# Substitutions in a minibinder against a DUF2513 protein

The chemical problem at this site was a surface that mixed charge with grease. On the target, a DUF2513 domain-containing protein from Alteromonadales, lysines and acidic residues lay among nonpolar side chains across two helical stretches and the loop between them. A binder had to cover the nonpolar parts without stranding a charge or facing it with one of the same sign.

Target sequence: MKIDLEFYKSLFSAFLESESAHITYKDLIESGVEVGIEDNLNEKFIFHMQLCIDNDLITNEKQECYNLESLGIGSNKSNRYIIDVSMRLSQKGHDFAATLNNKEVFDKLKSEFKDMPFKTIFDGGQKLLNHFLKKRMDVLLAE

Starting binder sequence: SLEERLDRLEDEFVELTVQLWEAREALAKGPTPALRRRIRELERQRDRVKAQILRVEDQIRRAQ

Co-folded model of the target and the binder:
Amino acid sequence: MKIDLEFYKSLFSAFLESESAHITYKDLIESGVEVGIEDNLNEKFIFHMQLCIDNDLITNEKQECYNLESLGIGSNKSNRYIIDVSMRLSQKGHDFAATLNNKEVFDKLKSEFKDMPFKTIFDGGQKLLNHFLKKRMDVLLAE
Amino acid sequence: SLEERLDRLEDEFVELTVQLWEAREALAKGPTPALRRRIRELERQRDRVKAQILRVEDQIRRAQ
Repeated sequence: MKIDLEFYKSLFSAFLESESAHITYKDLIESGVEVGIEDNLNEKFIFHMQLCIDNDLITNEKQECYNLESLGIGSNKSNRYIIDVSMRLSQKGHDFAATLNNKEVFDKLKSEFKDMPFKTIFDGGQKLLNHFLKKRMDVLLAE
Repeated sequence: SLEERLDRLEDEFVELTVQLWEAREALAKGPTPALRRRIRELERQRDRVKAQILRVEDQIRRAQ
């Protein structure tokens, strides 16, 4: 399965739009994130959450993100299920969210960084964001 | 180091992406054979940098 940046924009926006320091899976669902339904979680959601864990983007209230269970995604013999846990973005998660919420950067990530490893998408996003912020500052100061 | 090389390659990839975007905007406003050649050259350069990024990423992973 490939990285879907539209899915990440939806996921990270739920954290940023919350007035609470932490959010739950109920908050994600209410924000329109395609989590799936009880006992039949969306595979795209699981894939993207696993990448968040792998890259330290989201943690629980104990600052743990070792595996799916630390973020409340458990499994039994036949199904995956969600346990109600409180989650927040790490600093790295906030940095990634900033690239998703800049229209110019987000459009370039989708069009030009397709199929790159997550590290390169993240690093490229940070560099693109810096480029466009510098360009904007240069325009403002040119007067 | 491999991390420093990756950082420089990512800088180059971003620069080429911005240049490519600007050339494509110029082409949309006024198509010329020169702009088409520049776009193809930028695309080739960026593809080469992408391949190098993937190789360096693999080298970093293997060294861990």

The 64-residue binder met the target with two helices, the first supplying most of the interface. Below, residues numbered above 100 belong to the target and all others to the binder. Each candidate was built on, and compared with, the best design up to that point, called the baseline. All structures and effects on binding were a prediction model's estimates, and none was measured.

## V18I + E57L

Binding was evaluated for V18I + E57L, which was predicted neither to help nor to hurt. On the first helix, I18 kept valine's contact with target H131 and also reached L128. On the second, L57 rested against target P117, giving up glutamate's contact with K119 and its hydrogen bond to T120. Binder K50 also lost a hydrogen bond to the backbone of K114. Nonpolar gains may have offset polar losses, and the starting design remained the baseline.

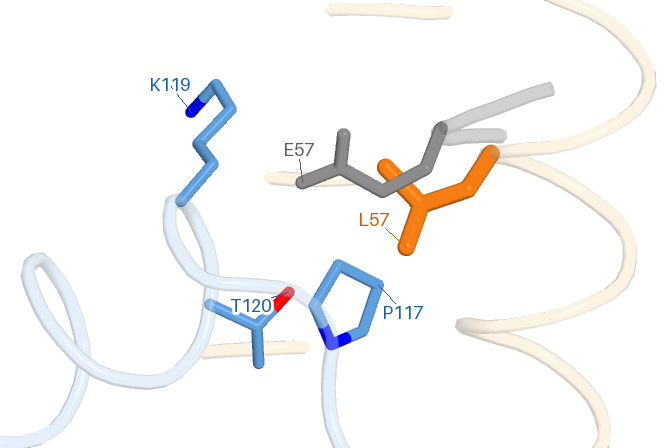
E57L near target P117, K119 and T120, with the old side chain in gray, the new one in orange and target residues in blue. Dashes in these pictures mark polar contacts in a single prediction; the discussion ignores those that don't recur across predictions.

## D11G

In the model, D11G rendered the binder no more or less sticky. D11, on the first helix, had lain against target K127 and formed a salt bridge with it, whereas glycine only grazed the lysine. That ion pair therefore seemed dispensable in this background. D11 was retained.

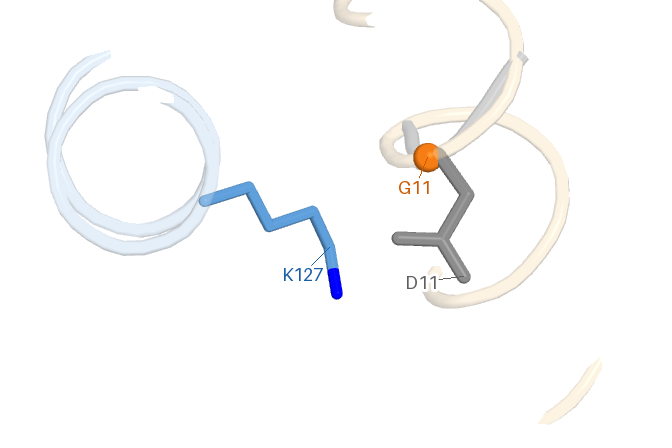
D11G beside target K127.

## L6Y

Following L6Y, the binder was expected to hold the target more tightly. Leucine, near the start of the first helix, had leaned on target K119. Tyrosine preserved that contact and added a hydrogen bond to T120, while binder E10 gained a salt bridge to K127. A ring tipped with a hydroxyl plausibly suited a spot where a lysine's hydrocarbon stem adjoined a polar threonine. L6Y entered the baseline.

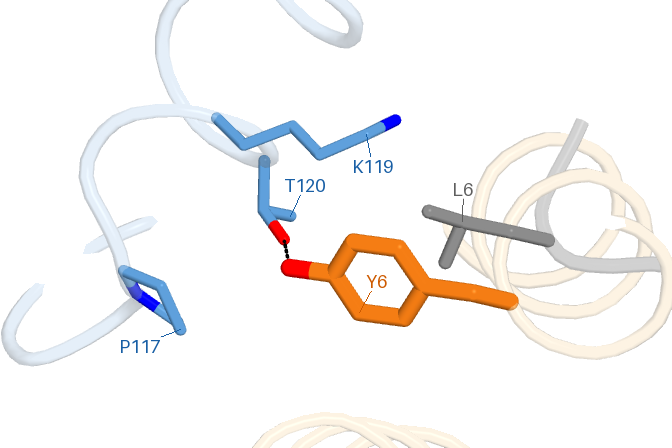
L6Y with target P117, K119 and T120.

## E10V + V18L

Once E10V + V18L was in the sequence, predicted affinity was higher. E10, on the first helix, had formed salt bridges with target K119 and K127 but also sat close to the like charge of D123. Valine lay against D123 and K127 without any charge. L18 extended valine's contact with H131 to L128 and F132. Binder Y6 gained a hydrogen bond to the T120 backbone, and W21 one to E112, while I53 left M116.

Relief of repulsion and fuller coverage of the nonpolar patch were both reasonable explanations, but neither substitution was tested alone. Both were carried forward.

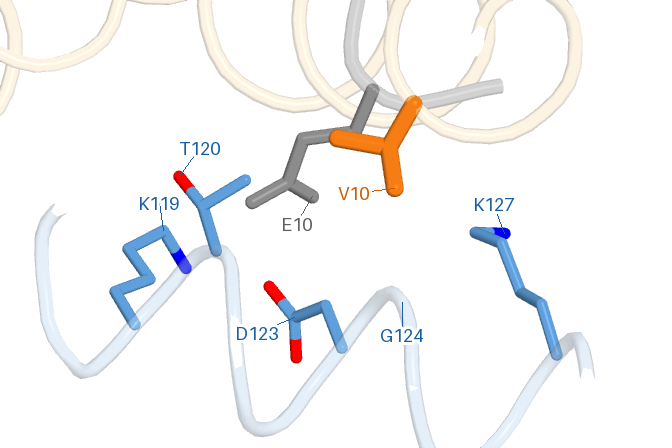
E10V among target K119, T120, D123, G124 and K127.

## E3F + D7S

E3F + D7S was predicted to hurt binding badly. At the start of the first helix, E3 had formed a salt bridge with target K119, and D7 one with K127. Neither phenylalanine nor serine found a lasting contact. Leaving both lysines without these partners probably explained the loss, though the share of each substitution was unknown. The candidate was dropped.

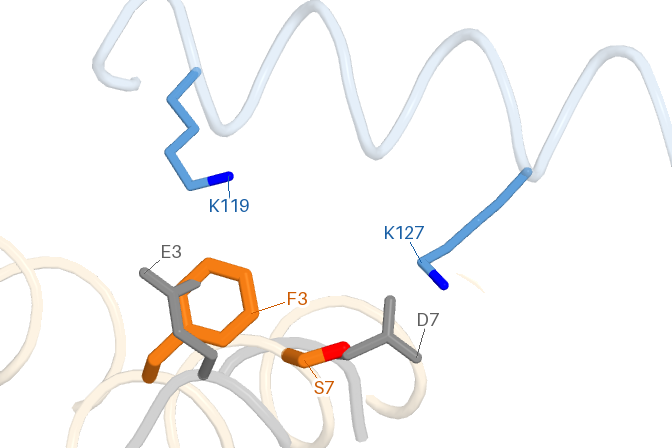
D7S and E3F with target K119 and K127.

## V10E + T17K

V10E + T17K made the modelled binder much less sticky. Glutamate at position 10 again sat near the negative charge of target D123, this time without its earlier salt bridges. Midway along the first helix, K17 added a salt bridge to E112, which threonine had simply touched. Binder V14 and I53 gained nonpolar contacts, but L18 lost F132, and the hydrogen bonds from Y6 to the T120 backbone and from W21 to E112 disappeared. Renewed repulsion, crowding by the lysine or both may have been responsible. Neither substitution was kept.

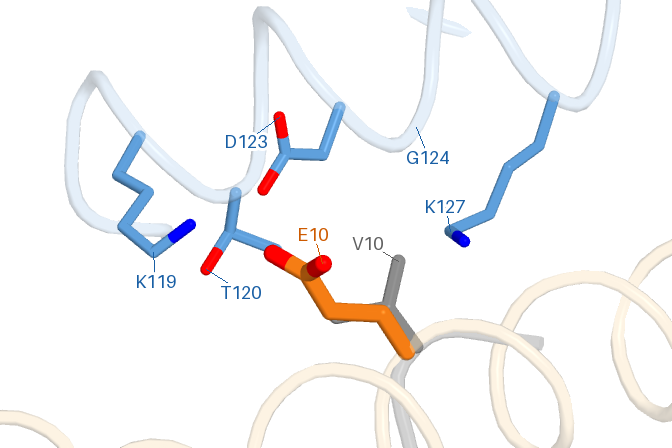
V10E among target K119, T120, D123, G124 and K127.

## D11E

With D11E, the binder was expected to bind about as tightly as the baseline. The longer acid kept both the contact and the salt bridge with target K127, and binder I53 settled against T120. The flexible lysine could presumably accommodate either length. The baseline stood.

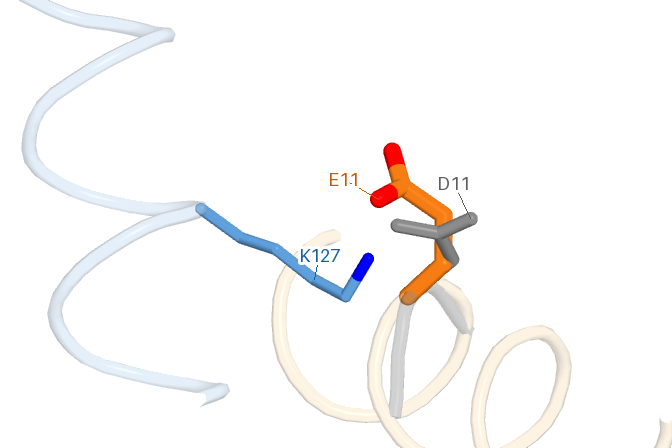
D11E beside target K127.

## K50Q

Computed affinity was essentially unchanged after K50Q. On the second helix, lysine and glutamine both lay against M116 in the target's loop, and binder I53 again picked up T120. The contact with methionine apparently needed no positive charge. K50 stayed.

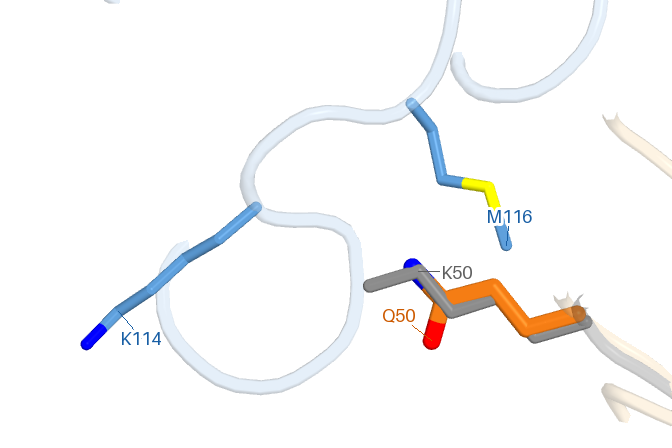
K50Q near target K114 and M116.

## D11Y

Evaluation of D11Y predicted severe harm to binding. Tyrosine still touched target K127 but could form no salt bridge, and binder I53 gained contact with T120. Since glycine had given up the same bridge without penalty, albeit in an earlier baseline, the missing charge was an incomplete explanation. The ring's bulk may have been the problem, although the contacts did not show it. The substitution was discarded.

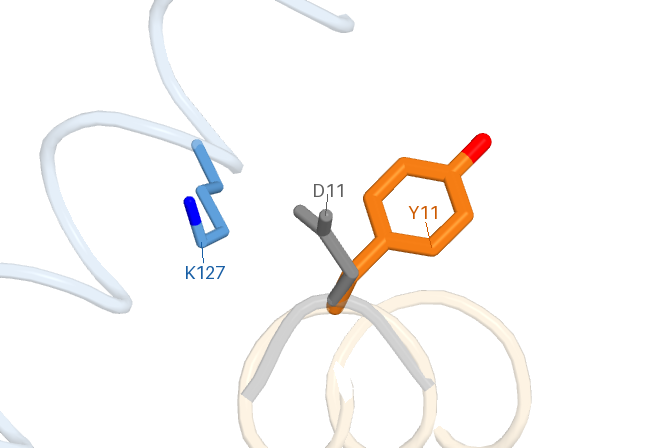
D11Y beside target K127.

## E3D + L54F

In the prediction, E3D + L54F left the binder less sticky. Aspartate kept the charge at position 3 but lost the salt bridge to target K119, presumably for lack of reach. On the second helix, F54 touched M116 as well as leucine's partner P117, and I53 met T120. The added contacts did not rescue the pair, and the phenylalanine's own effect could not be separated. Neither was adopted.

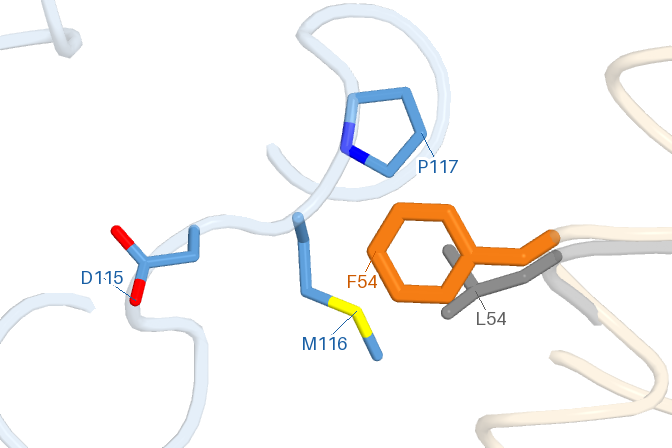
L54F with target D115, M116 and P117.

## F13I + T17K

Following F13I + T17K, the binder was expected to bind far more weakly. F13, on the first helix, had covered F113 and M116 in the target's loop, and T17 had touched E112. The model could not place this candidate reliably, so no new contacts could be read. Losing the aromatic ring may have undermined a nonpolar anchor, but T17K had also appeared in an earlier large loss. The baseline was unchanged.

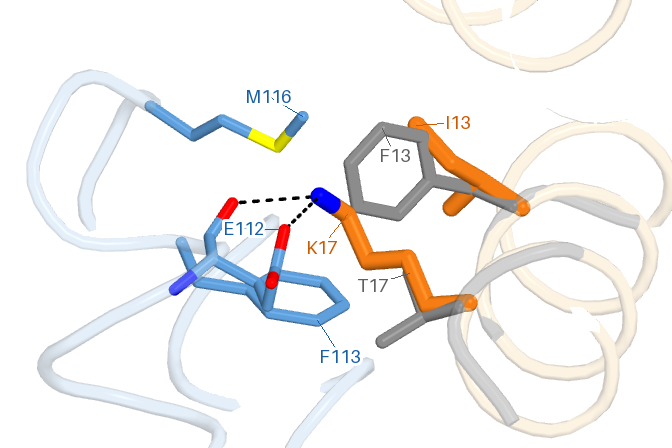
T17K and F13I with target E112, F113 and M116.

## V10A + I53Q

With V10A + I53Q in place, predicted affinity was much lower. Alanine lost valine's contacts with target D123 and K127 and only brushed T120. On the second helix, Q53 hydrogen-bonded to T120, which isoleucine had scarcely reached. The binder shifted on the target: Y6 lost its hydrogen bonds to T120 and met P117, while D7 switched its salt bridge from K127 to K119. A gap at position 10 or competition for T120 could have driven the move. The pair was set aside.

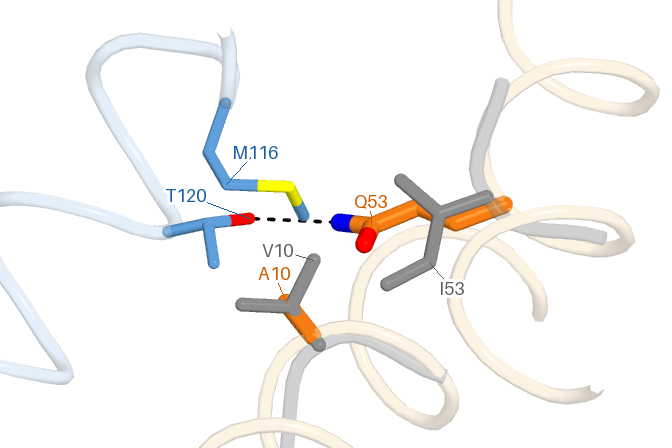
V10A and I53Q near target M116 and T120, with the old binder laid onto the new pose.

## L18K

L18K was predicted to impair binding heavily. Leucine had spanned target L128, H131 and F132, but lysine retained only H131. This single substitution suggested that the patch needed a nonpolar partner, since a charged amine pays to shed water there and gains little in return. L18 was retained.

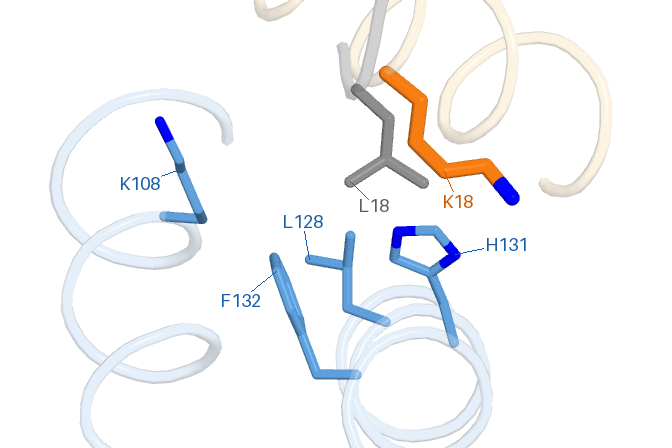
L18K with target K108, L128, H131 and F132.

## K50R

K50R left the binder's computed stickiness about the same. Arginine lay against target M116 just as lysine and glutamine had. All three offer a flexible hydrocarbon stem, which was probably all this contact used. K50 remained in the baseline.

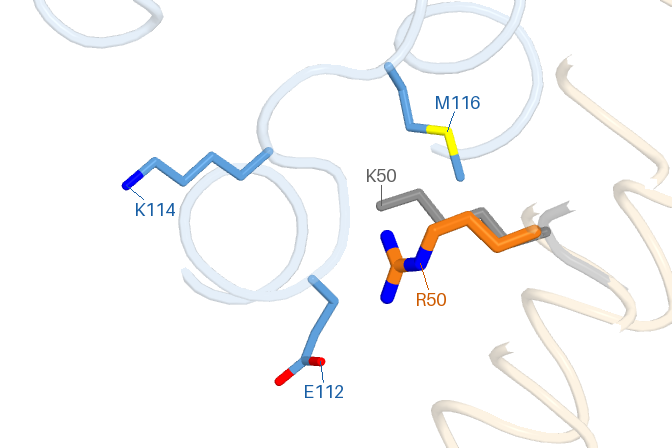
K50R near target E112, K114 and M116.

## D7Q

After D7Q, the binder was expected to grip the target more tightly. Aspartate's salt bridge to target K127 gave way to hydrogen bonds with both D123 and K127. An amide can donate to an acid and accept from an amine, so glutamine likely suited this mixed pair better than a negative charge did. Binder W21 gained contact with S111 and I53 with T120, although E3 now lay near the like charge of D123. D7Q joined the baseline.

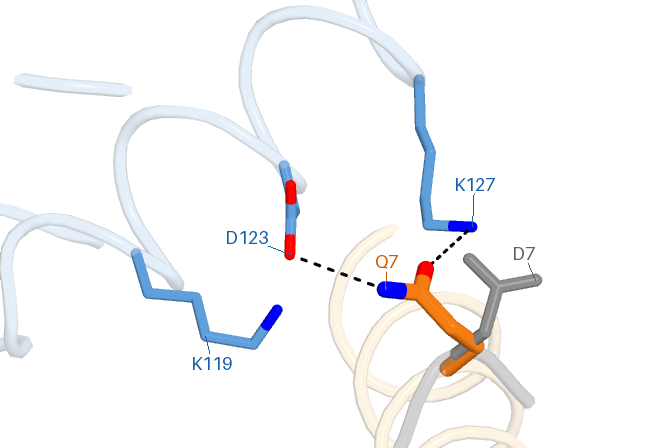
D7Q with target K119, D123 and K127.

## E57R

Once E57R was introduced, modelled affinity was lower. Glutamate had rested on target P117, whereas arginine lay against K119, bringing positive charges together. Binder E3 moved away from D123 and lost its salt bridge to K119, and Y6 traded its hydrogen bond to the T120 backbone for one to D123. Since neutral leucine had been tolerated here alongside V18I, the added positive charge seemed a likelier cause than the missing acid. E57 stayed.

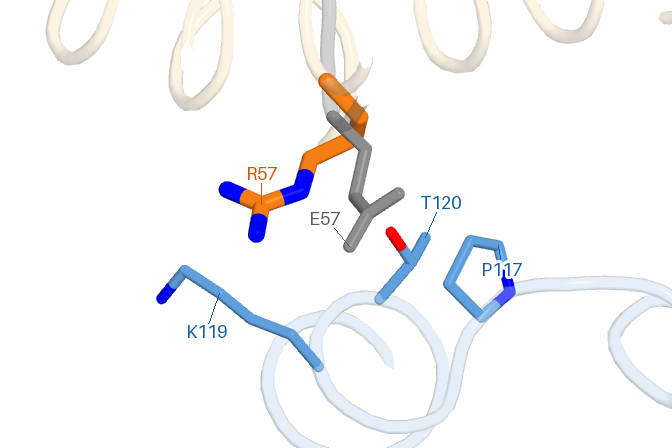
E57R with target P117, K119 and T120.

## E3N

Binding was evaluated for E3N, which was predicted to weaken it. Asparagine escaped the repulsion from target D123 but lost the salt bridge to K119 and made no stable contact. Binder W21 also lost S111. Phenylalanine, aspartate and asparagine had all failed to engage K119, suggesting that position 3 needed both glutamate's charge and its length. E3 was kept.

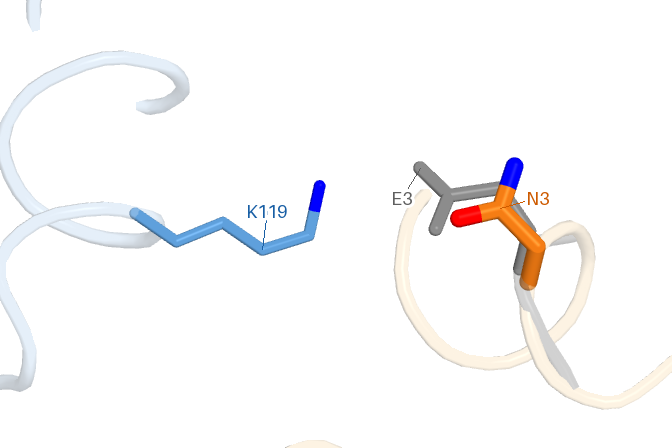
E3N near target K119.

## V10L

In the model, V10L made the binder neither more nor less sticky. Leucine kept valine's contacts with target D123 and K127 and added F113 and G124. However, binder V14 lost G124 and I53 lost T120, so the larger side chain seemed mainly to redistribute contact. V10 remained.

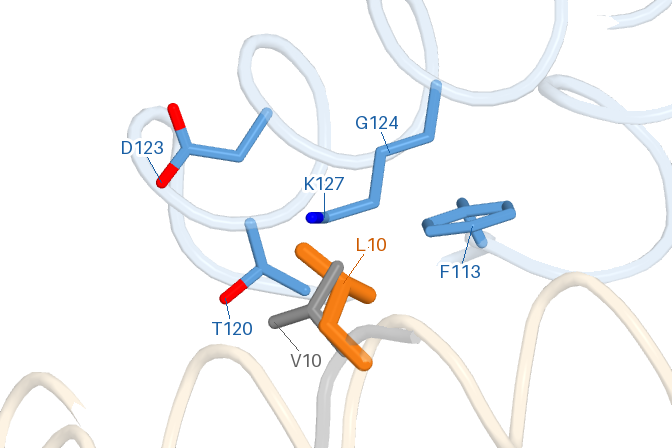
V10L among target F113, T120, D123, G124 and K127.

## L20A + I60M

Following L20A + I60M, the binder was expected to bind about as well as the baseline. L20, on the first helix, had skimmed target E112, and alanine made no persistent contact. M60, on the second, just reached K119, where isoleucine had had no regular partner. Binder R24 lost its salt bridge to E112 and I53 its contact with T120, without evident cost. Both substituted positions appeared peripheral, and neither change was adopted.

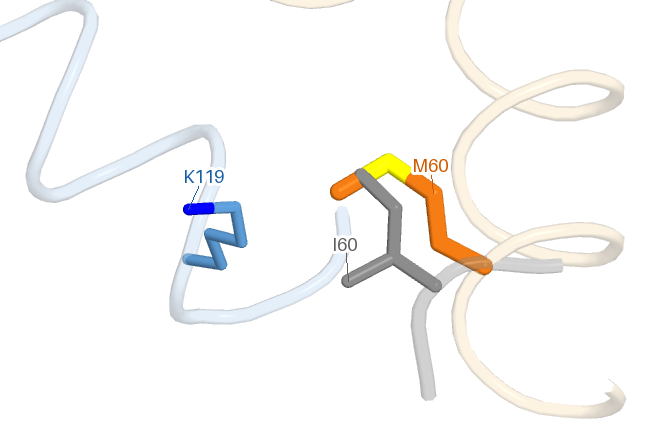
I60M near target K119.

## The resulting design

The best design was the baseline established by D7Q, carrying L6Y + D7Q + E10V + V18L. It was predicted to bind far better than the start, and its interface was modelled with confidence.

Final binder sequence: SLEERYQRLVDEFVELTLQLWEAREALAKGPTPALRRRIRELERQRDRVKAQILRVEDQIRRAQ

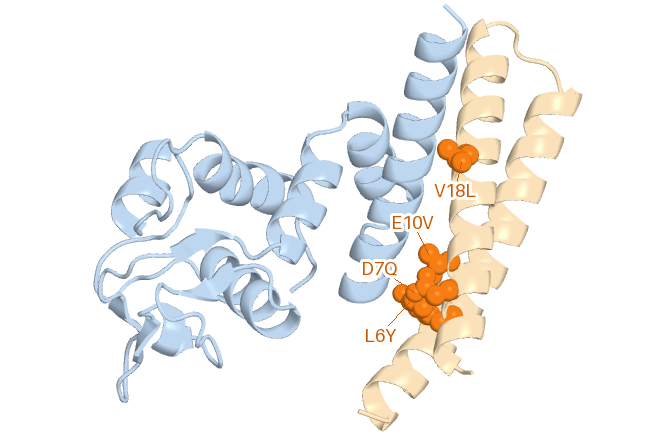
The whole final complex, with the target in pale blue, the binder in pale orange and side chains that differ from the start as orange spheres.

## What the predictions favored

The binder's first helix carried the interface. At the target's charged cluster, the predictions favored glutamate at position 3 to reach K119, tyrosine at 6 to lie on K119 and hydrogen-bond to T120, and glutamine at 7 to bridge D123 and K127. Position 10 suited a medium nonpolar side chain, valine or leucine, and position 11 accepted either acid or, in the starting design, glycine.

Farther along, they favored leucine at 18 against target L128, H131 and F132. Binder F13 covered F113 and M116, V14 met G124, K127 and L128, and T17 and W21 lay near K108, though none of these was varied alone. The second helix offered supporting contacts with E112, M116, P117 and T120, and its position 50 accepted lysine, glutamine or arginine.

The clearest things to avoid were asparagine at 3, tyrosine at 11, lysine at 18 and arginine at 57. Glutamate or alanine at 10, lysine at 17 and isoleucine at 13 were also suspect, but were introduced only in paired substitutions. Overall, the predictions favored nonpolar cover for the greasy patches, hydrogen-bonding groups where opposite target charges adjoined, and charge only where it could reach a partner.